# Mutations in a minibinder against a DUF4439 domain-containing protein

The target was a DUF4439 domain-containing protein from Pseudonocardiaceae.

Target sequence: MRSSTTPEPSNARVNADAVEAVQRALAVEHAAEWSYGVASAFVSNGKGLVGEGMDAHRSVRNSTEQMLRDSGATPVPPQPAYRVPKPVTDAASAAALLVIAESDAAAAWRAVLEHSDDPDLRRFAVEALTSAAVLATRWRVVSGQVPHTVAFPGQSG

Starting minibinder sequence: MIDEEEISLDRFVDLVILIAAYLMEPDDQDPASLRSRAKEFFEGFPPEELGIAAKVFARVAKFMGLPALDSEEEVEEIVEEVKERRRR

Backbone model:
């Protein structure tokens, strides 16, 4: 059985300073789940990765909604649909959509880190950011946008 | 676990991307080959960043489903081998 990439639920507190950032991250998570739904129609060979990404974002969304409710905030709902930057017509364009969705998620959780001093929320945000950045990189490979292994002094890629 | 006082958020994100790209190479997922690749990664890595790089590496390997490398202890053992080799 594969190891899960899903961040674990947290007892994180969302104070007033962080609420706006966490709500924005939730909105981005909703868009990511929608984007995976669109992409799933086009990515047959990557079914495992699509499933992993869908599960990760569902778990992050569930935990984020619970943190907001526990703090007394009302979680923002998903929109009924979203605009895509370019038409999704094949596996490559589906992967490109998911790169955007994961990059947006990483940025949103980075913003949470910039607005929270709560250790549990920060740990959750680091896990969500890491998952999104890894998934973005994996989808870049699928889309043909792979950054090559970067050479360091004394190393070649 | 990972402490923002040790590195900037920008560097953390860069490390995650770099490590994920390094571990995405297609050929070989067997444990010995993965361990050898990890050693090569750390041998080219700046000495002052080896500790935090090991922590990020193990985290990324876990998210990628690479259990041979998803333990901080196993990755730290590799880093110690690199440090020992550099002292020779």
């Amino acid at each position: 059985m594969r190891s899960s990439t899903t961040p674990e639920p947290s007892n994180a507190r969302v104070n007033a300073d962080a609420v706006e950032a966490v709500q924005r991250a939730l909105a981005v998570e909703h868009a990511a789940e929608w984007s995976y739904g669109v992409a799933s129609a086009f990515v047959s060979n990557g079914k495992g990765l699509v499933g992993e990404g869908m599960d990760a974002h569902r778990s992050v969304r569930n935990s984020t909604e619970q943190m907001l409710r526990d703090s007394g905030a009302t979680p923002v709902p998903p929109q009924p649909a979203y605009r895509v930057p370019k038409p999704v017509t094949d596996a490559a364009s589906a992967a490109a959509l998911l790169v955007i969705a994961e990059s947006d998620a990483a940025a949103a959780w980075r913003a949470v880190l910039e607005h929270s001093d709560d250790p549990d929320l920060r740990r959750f945000a680091v896990e969500a950011l890491t998952s999104a950045a890894v998934l973005a990189t994996r989808w870049r490979v699928v889309s043909g946008q792979v950054p090559h292994t970067v050479a360091f002094p004394g190393q070649s890629g | 676990m990972i402490d923002e006082e040790e590195i900037s958020l920008d560097r953390f994100v860069d490390l995650v991307i770099l490590i994920a790209a390094y571990l995405m190479e297609p050929d070989d997922q067997d444990p010995a080959s993965l361990r050898s690749r990890a050693k090569e990664f750390f041998e080219g890595f700046p000495p002052e960043e080896l500790g935090i790089a090991a922590k990020v590496f193990a985290r990324v390997a876990k998210f990628m489903g690479l259990p041979a490398l998803d333990s901080e202890e196993e990755v730290e053992e590799i880093v110690e081998e690199v440090k020992e080799r550099r002292r020779r």

All structures and binding outcomes here are in silico predictions, not measurements.

1. For the binder carrying p.Met64Ile, predicted association with the target was disfavored relative to the starting design, which remained the baseline. Met64, in the binder's third helix, had rested against target Val134. With isoleucine, the binder could not be placed reliably on the target. A shorter, β-branched side chain may have lacked the reach and flexibility of methionine.

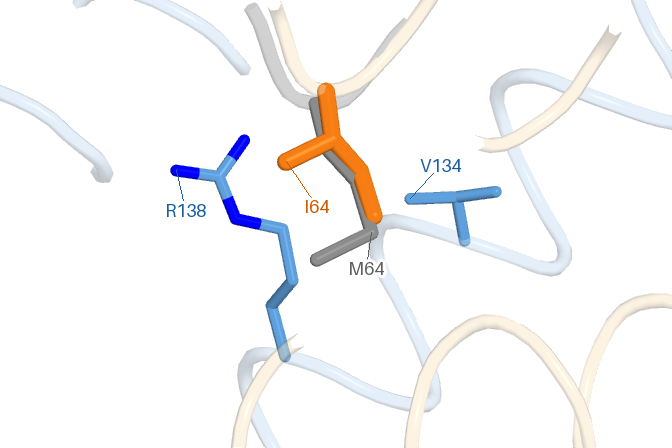
Close-up of p.Met64Ile with target Val134 and Arg138, showing the old side chain in gray, the new one in orange and target residues in blue. Dashes in these pictures mark polar contacts in a single prediction; the description keeps to bonds found in a majority of the models.

2. The next design carried p.Ala21Glu, and the predicted verdict was a gain. Ala21, in the binder's first helix, had only grazed target Thr137 and Pro147. The longer glutamate lay against both, reached target His148 and hydrogen-bonded to its backbone, so the extra reach probably helped. Elsewhere, binder Ile17 met target His148, binder Pro46 met target Pro153, and binder Glu4 traded its salt bridge with target Arg122 for contact with Val126. This design became the baseline.

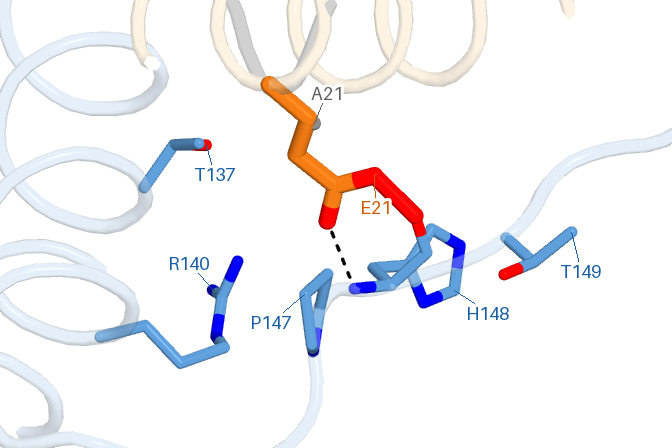
Close-up of p.Ala21Glu with target Thr137, Arg140, Pro147 and His148.

3. Swapped into the baseline, p.Phe12Tyr boosted predicted binding. Phe12, in the binder's first helix, had sat against target Val126 and Leu129. Tyrosine kept the first of these contacts and added a hydrogen bond to target Thr130, the likely source of the gain. Binder Glu4 returned from target Val126 to Arg122, while target His148 lost its contact with binder Ile17 and its hydrogen bond with binder Glu21. Tyr12 was carried forward.

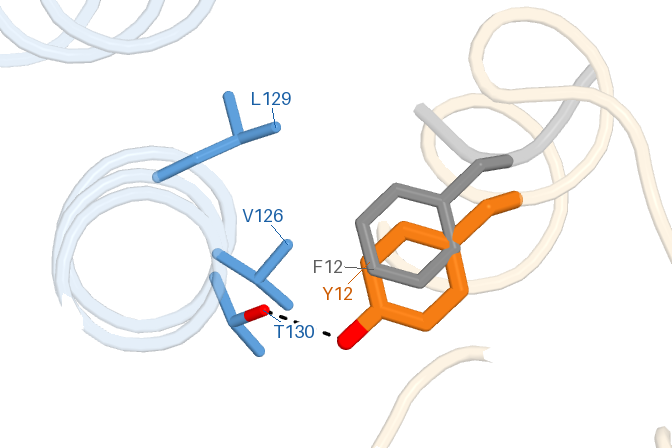
Close-up of p.Phe12Tyr with target Val126, Leu129 and Thr130.

4. The mutation p.Met24Glu seemed to leave predicted affinity intact. Like the methionine it replaced in the first helix, glutamate lay against target Arg138 and Val141, and it also formed a salt bridge with that arginine. The cost of partly shielding a charge from water may have offset the new attraction. The baseline kept Met24.

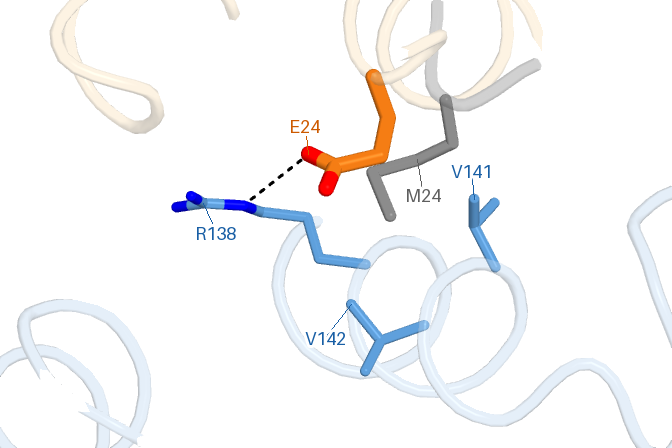
Close-up of p.Met24Glu with target Arg138, Val141 and Val142.

5. When the binder took on p.Glu21Leu, the computed result was weaker binding. Leucine touched target Thr137 just as glutamate had, but binder Phe63 lost contact with target Val134. Reaching the threonine was apparently not enough, and glutamate's charged end may have suited this site better than a hydrocarbon. Glu21 stayed.

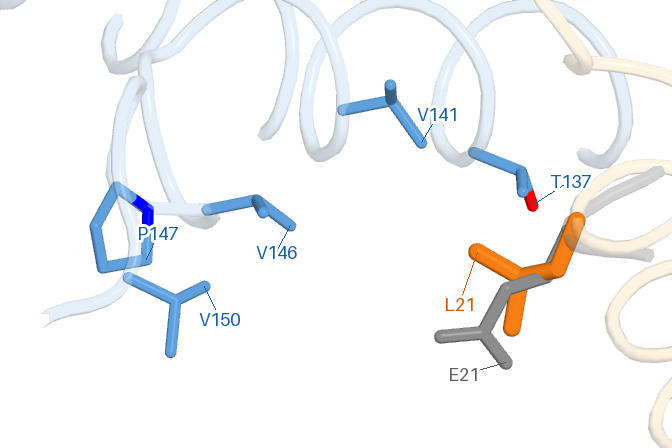
Close-up of p.Glu21Leu with target Thr137, Val141, Val146 and Pro147.

6. For the binder carrying p.Leu9Ile + p.Gly44Val + p.Val60Trp, predicted association was strongly disfavored relative to the baseline. Binder Leu9, in the first helix, had nestled against target Arg110 and Leu113, and binder Val60, in the third, against target Val134. Gly44, in the binder's second helix, had made no consistent target contact. The design gave no dependable binding arrangement, so there were no new contacts to examine, and the loss could not be assigned to one mutation. None was kept.

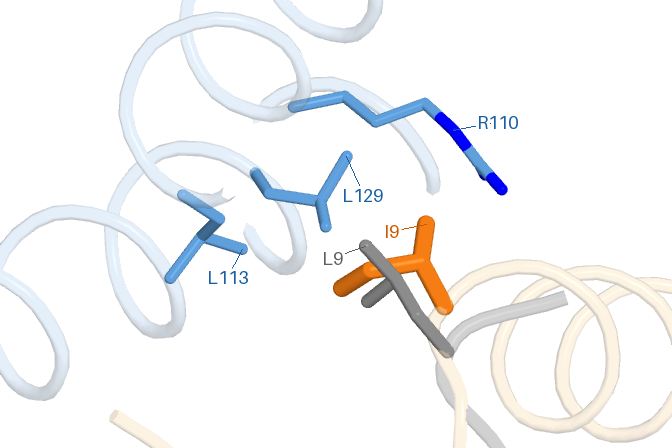
Close-up of p.Leu9Ile, overlaid on the baseline's pose, with target Arg110, Leu113 and Leu129.

7. For p.Leu9Gln, the predicted verdict was a large loss. With a polar amide replacing the leucine that had met target Arg110 and Leu113, the binder's placement became uncertain. This suggested that nonpolar contact with the target's leucine and the aliphatic stem of its arginine helped anchor the first helix. The baseline was unchanged.

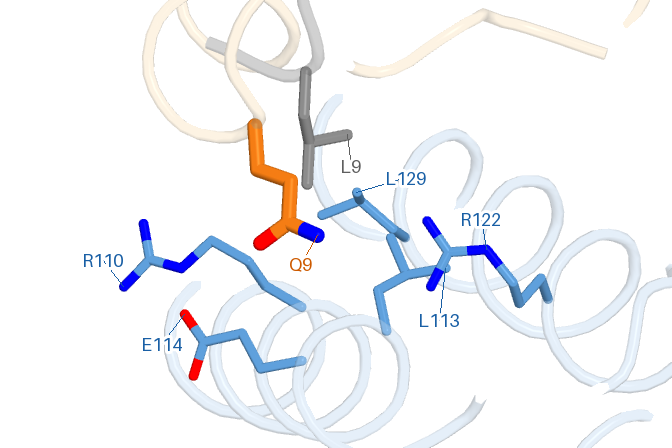
Close-up of p.Leu9Gln with target Arg110, Leu113, Glu114 and Leu129.

8. Introduced into the baseline, p.Pro46Ile did not appreciably alter modelled binding. Neither residue at this binder loop position held a lasting contact with the target. Elsewhere, binder Asp14 met target Val150, binder Phe45 met target Phe152, and binder Glu21 regained its hydrogen bond to the backbone of target His148. These additions brought no evident benefit, and the mutation was not retained.

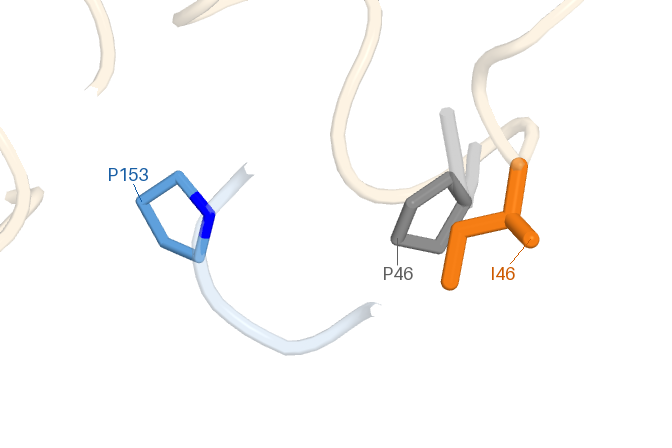
Close-up of p.Pro46Ile with target Pro153.

9. The mutation p.Leu9Phe appeared to diminish predicted affinity sharply. Phenylalanine still touched target Leu113, but met Arg122 in place of Arg110, and the binder shifted on the target. Hydrophobicity alone therefore seemed insufficient here, with the bulky, flat ring probably unable to sit where leucine had. The baseline kept Leu9.

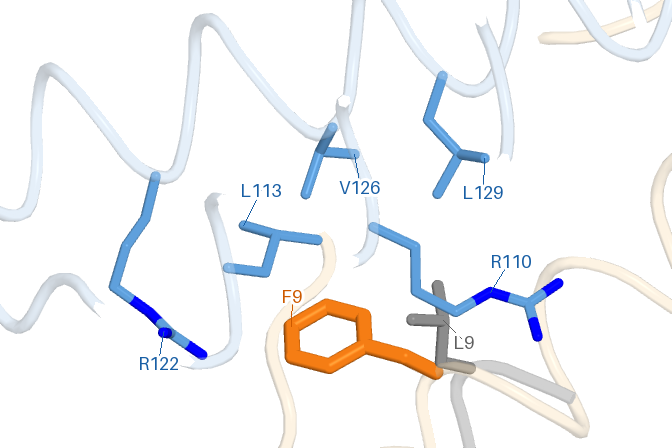
Close-up of p.Leu9Phe with target Arg110, Leu113, Arg122 and Val126.

10. With p.Glu21Asp in the binder, the expected result was reduced binding. Aspartate gave up the contact with target Thr137 and formed a salt bridge with target Arg140. The binder moved, and its Met64 lost contact with target Arg138. Because the charge was the same, glutamate's extra methylene probably mattered, and the new ion pair did not compensate. The mutation was dropped.

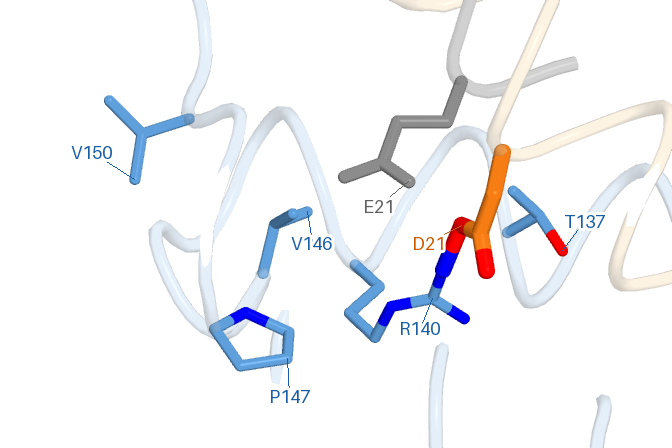
Close-up of p.Glu21Asp with target Thr137, Arg140, Val146 and Pro147.

11. For the binder carrying p.Met1Trp + p.Gly44Leu + p.Arg59His, computed association was far less favorable than for the baseline. The binder's N-terminal Met1 had brushed target Arg123 and Glu127, whereas tryptophan found no regular partner, and position 44 had none before or after. In the third helix, binder Arg59 had formed a salt bridge with target Glu127; histidine hydrogen-bonded to it instead and touched target Thr130. The salt bridge with target Arg122 passed from binder Glu4 to Asp3, and binder Val60 lost target Val134. The lost Arg59 ion pair and Val60 contact may have contributed, but the mutations' effects could not be separated. All were discarded.

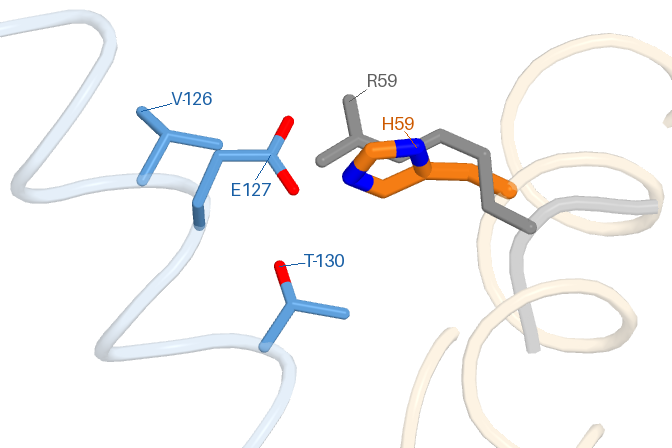
Close-up of p.Arg59His with target Val126, Glu127 and Thr130.

12. The design with p.Leu9Asn was evaluated, and the predicted verdict was a large loss. Asparagine still reached target Arg110 and Leu113, but the binder sat differently and its Met64 lost target Arg138. As with glutamine, a polar amide seemed a poor substitute for leucine's nonpolar surface, even with the same neighbors. Leu9 remained in the baseline.

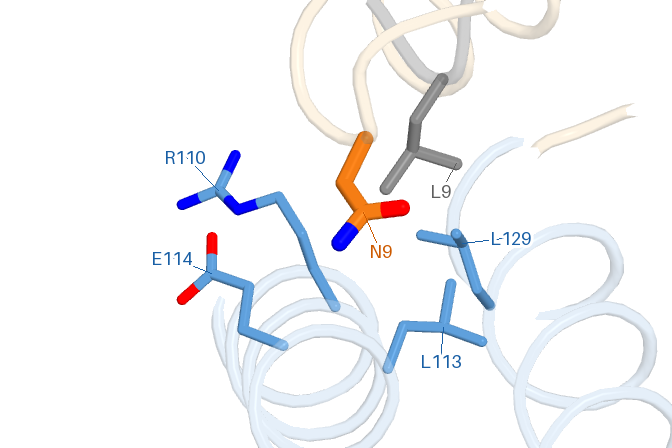
Close-up of p.Leu9Asn with target Arg110, Leu113, Glu114 and Leu129.

13. Swapped into the baseline, p.Ile2Val + p.Glu21Lys + p.Met64Ala severely impaired predicted binding. In the binder's N-terminal loop, Val2 reached target Val126, where Ile2 had made no stable contact. However, binder Lys21 only skimmed target Thr137, and binder Ala64 scarcely reached target Val134 and Arg138. Among other rearrangements, binder Met24 lost target Val141 and binder Arg59 lost its salt bridge with target Glu127. Charge reversal at position 21 and lost bulk at position 64 were both plausible causes, though neither was isolated. The baseline stood.

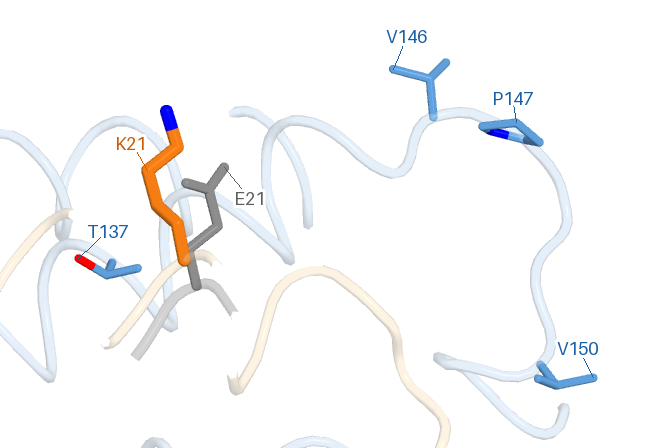
Close-up of p.Glu21Lys with target Thr137, Val146, Pro147 and Val150.

14. The mutation p.Glu4Gln seemed to leave computed affinity about where it was. Glu4, in the binder's N-terminal loop, had paired with target Arg122, while neutral glutamine made no persistent contact. That salt bridge apparently contributed little, as is common for ion pairs on flexible, exposed segments. The baseline retained Glu4.

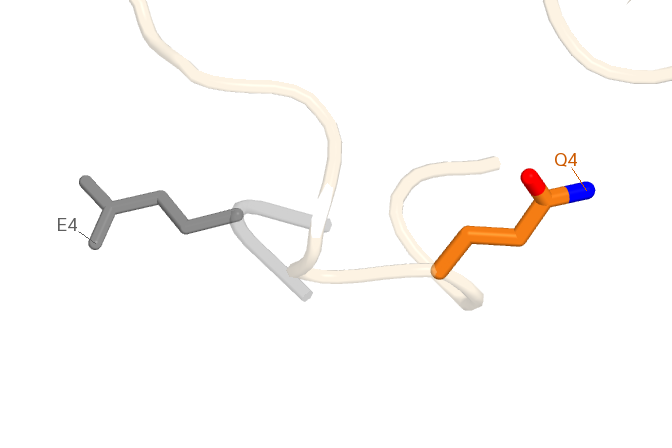
Close-up of p.Glu4Gln, with the baseline binder overlaid on the new pose and no target residue near enough to be drawn.

15. When the binder took on p.Met24Glu + p.Arg37Lys + p.Phe63Leu, the predicted result was an improvement in binding. Binder Glu24 kept the contacts with target Arg138 and Val141 and added a salt bridge to the arginine. Position 37, in the second helix, had no regular target contact with either side chain. In the third helix, binder Phe63 had covered target Thr130, Ser131 and Val134, whereas leucine touched only Thr130, and binder Ala20 now reached target Val134. Since p.Met24Glu alone had been neutral, the gain presumably required at least one of the other mutations. The smaller leucine may have let the helices settle more closely, but it was not tested alone. All three mutations entered the baseline.

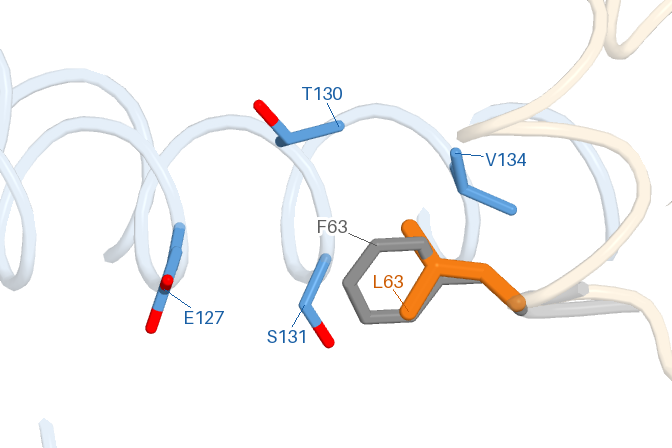
Close-up of p.Phe63Leu with target Glu127, Thr130, Ser131 and Val134.

16. For the binder carrying p.Leu63Tyr, predicted association was disfavored relative to the new baseline. Tyrosine kept the contact with target Thr130, added Ser131 and hydrogen-bonded to the backbone of target Glu127. These added contacts did not explain the loss, although an aromatic ring may have fitted less comfortably here than leucine. The binder kept Leu63.

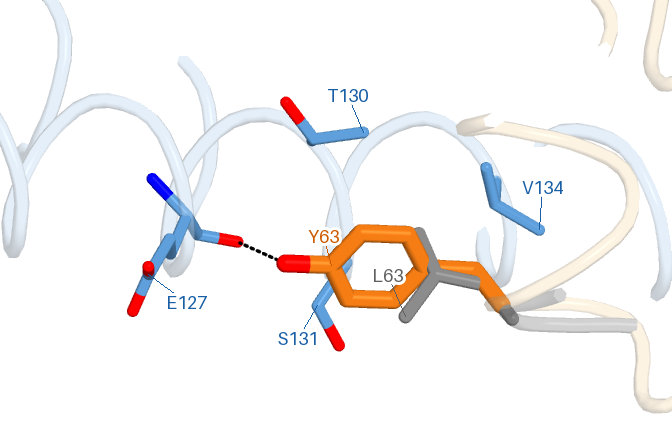
Close-up of p.Leu63Tyr with target Glu127, Thr130, Ser131 and Val134.

The best overall was design 15, which differed from the start by p.Phe12Tyr + p.Ala21Glu + p.Met24Glu + p.Arg37Lys + p.Phe63Leu. It was predicted to bind far better than the starting design, and its interface was modelled with confidence.

Final sequence: MIDEEEISLDRYVDLVILIAEYLEEPDDQDPASLRSKAKEFFEGFPPEELGIAAKVFARVAKLMGLPALDSEEEVEEIVEEVKERRRR

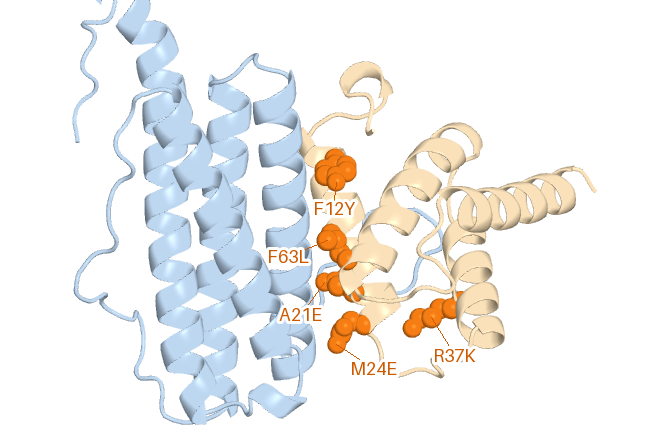
The whole final complex, with the target in pale blue, the binder in pale orange and side chains that differ from the start as orange spheres.

Against this target, the predictions favored an interface carried by the binder's first and third helices. In the first, they favored leucine at position 9 against target Arg110 and Leu113, tyrosine at 12 to touch target Val126 and hydrogen-bond to Thr130, and glutamate's length and charge at 21 beside target Thr137. Position 24 accepted methionine or glutamate against target Arg138 and Val141. Binder Asp10 paired with target Arg110, and binder Val13, Val16, Leu18 and Ala20 supplied nonpolar contacts, but none of these was varied. In the third helix, the best design set Arg59 and Leu63 against target Thr130, and Val60 and the long, flexible Met64 against target Val134.

The predictions argued against amides or phenylalanine at binder position 9, alanine, leucine or aspartate at 21, tyrosine at 63, and isoleucine at 64. They appeared to favor side chains of suitable length and shape, since an added salt bridge or hydrogen bond did not reliably improve predicted binding.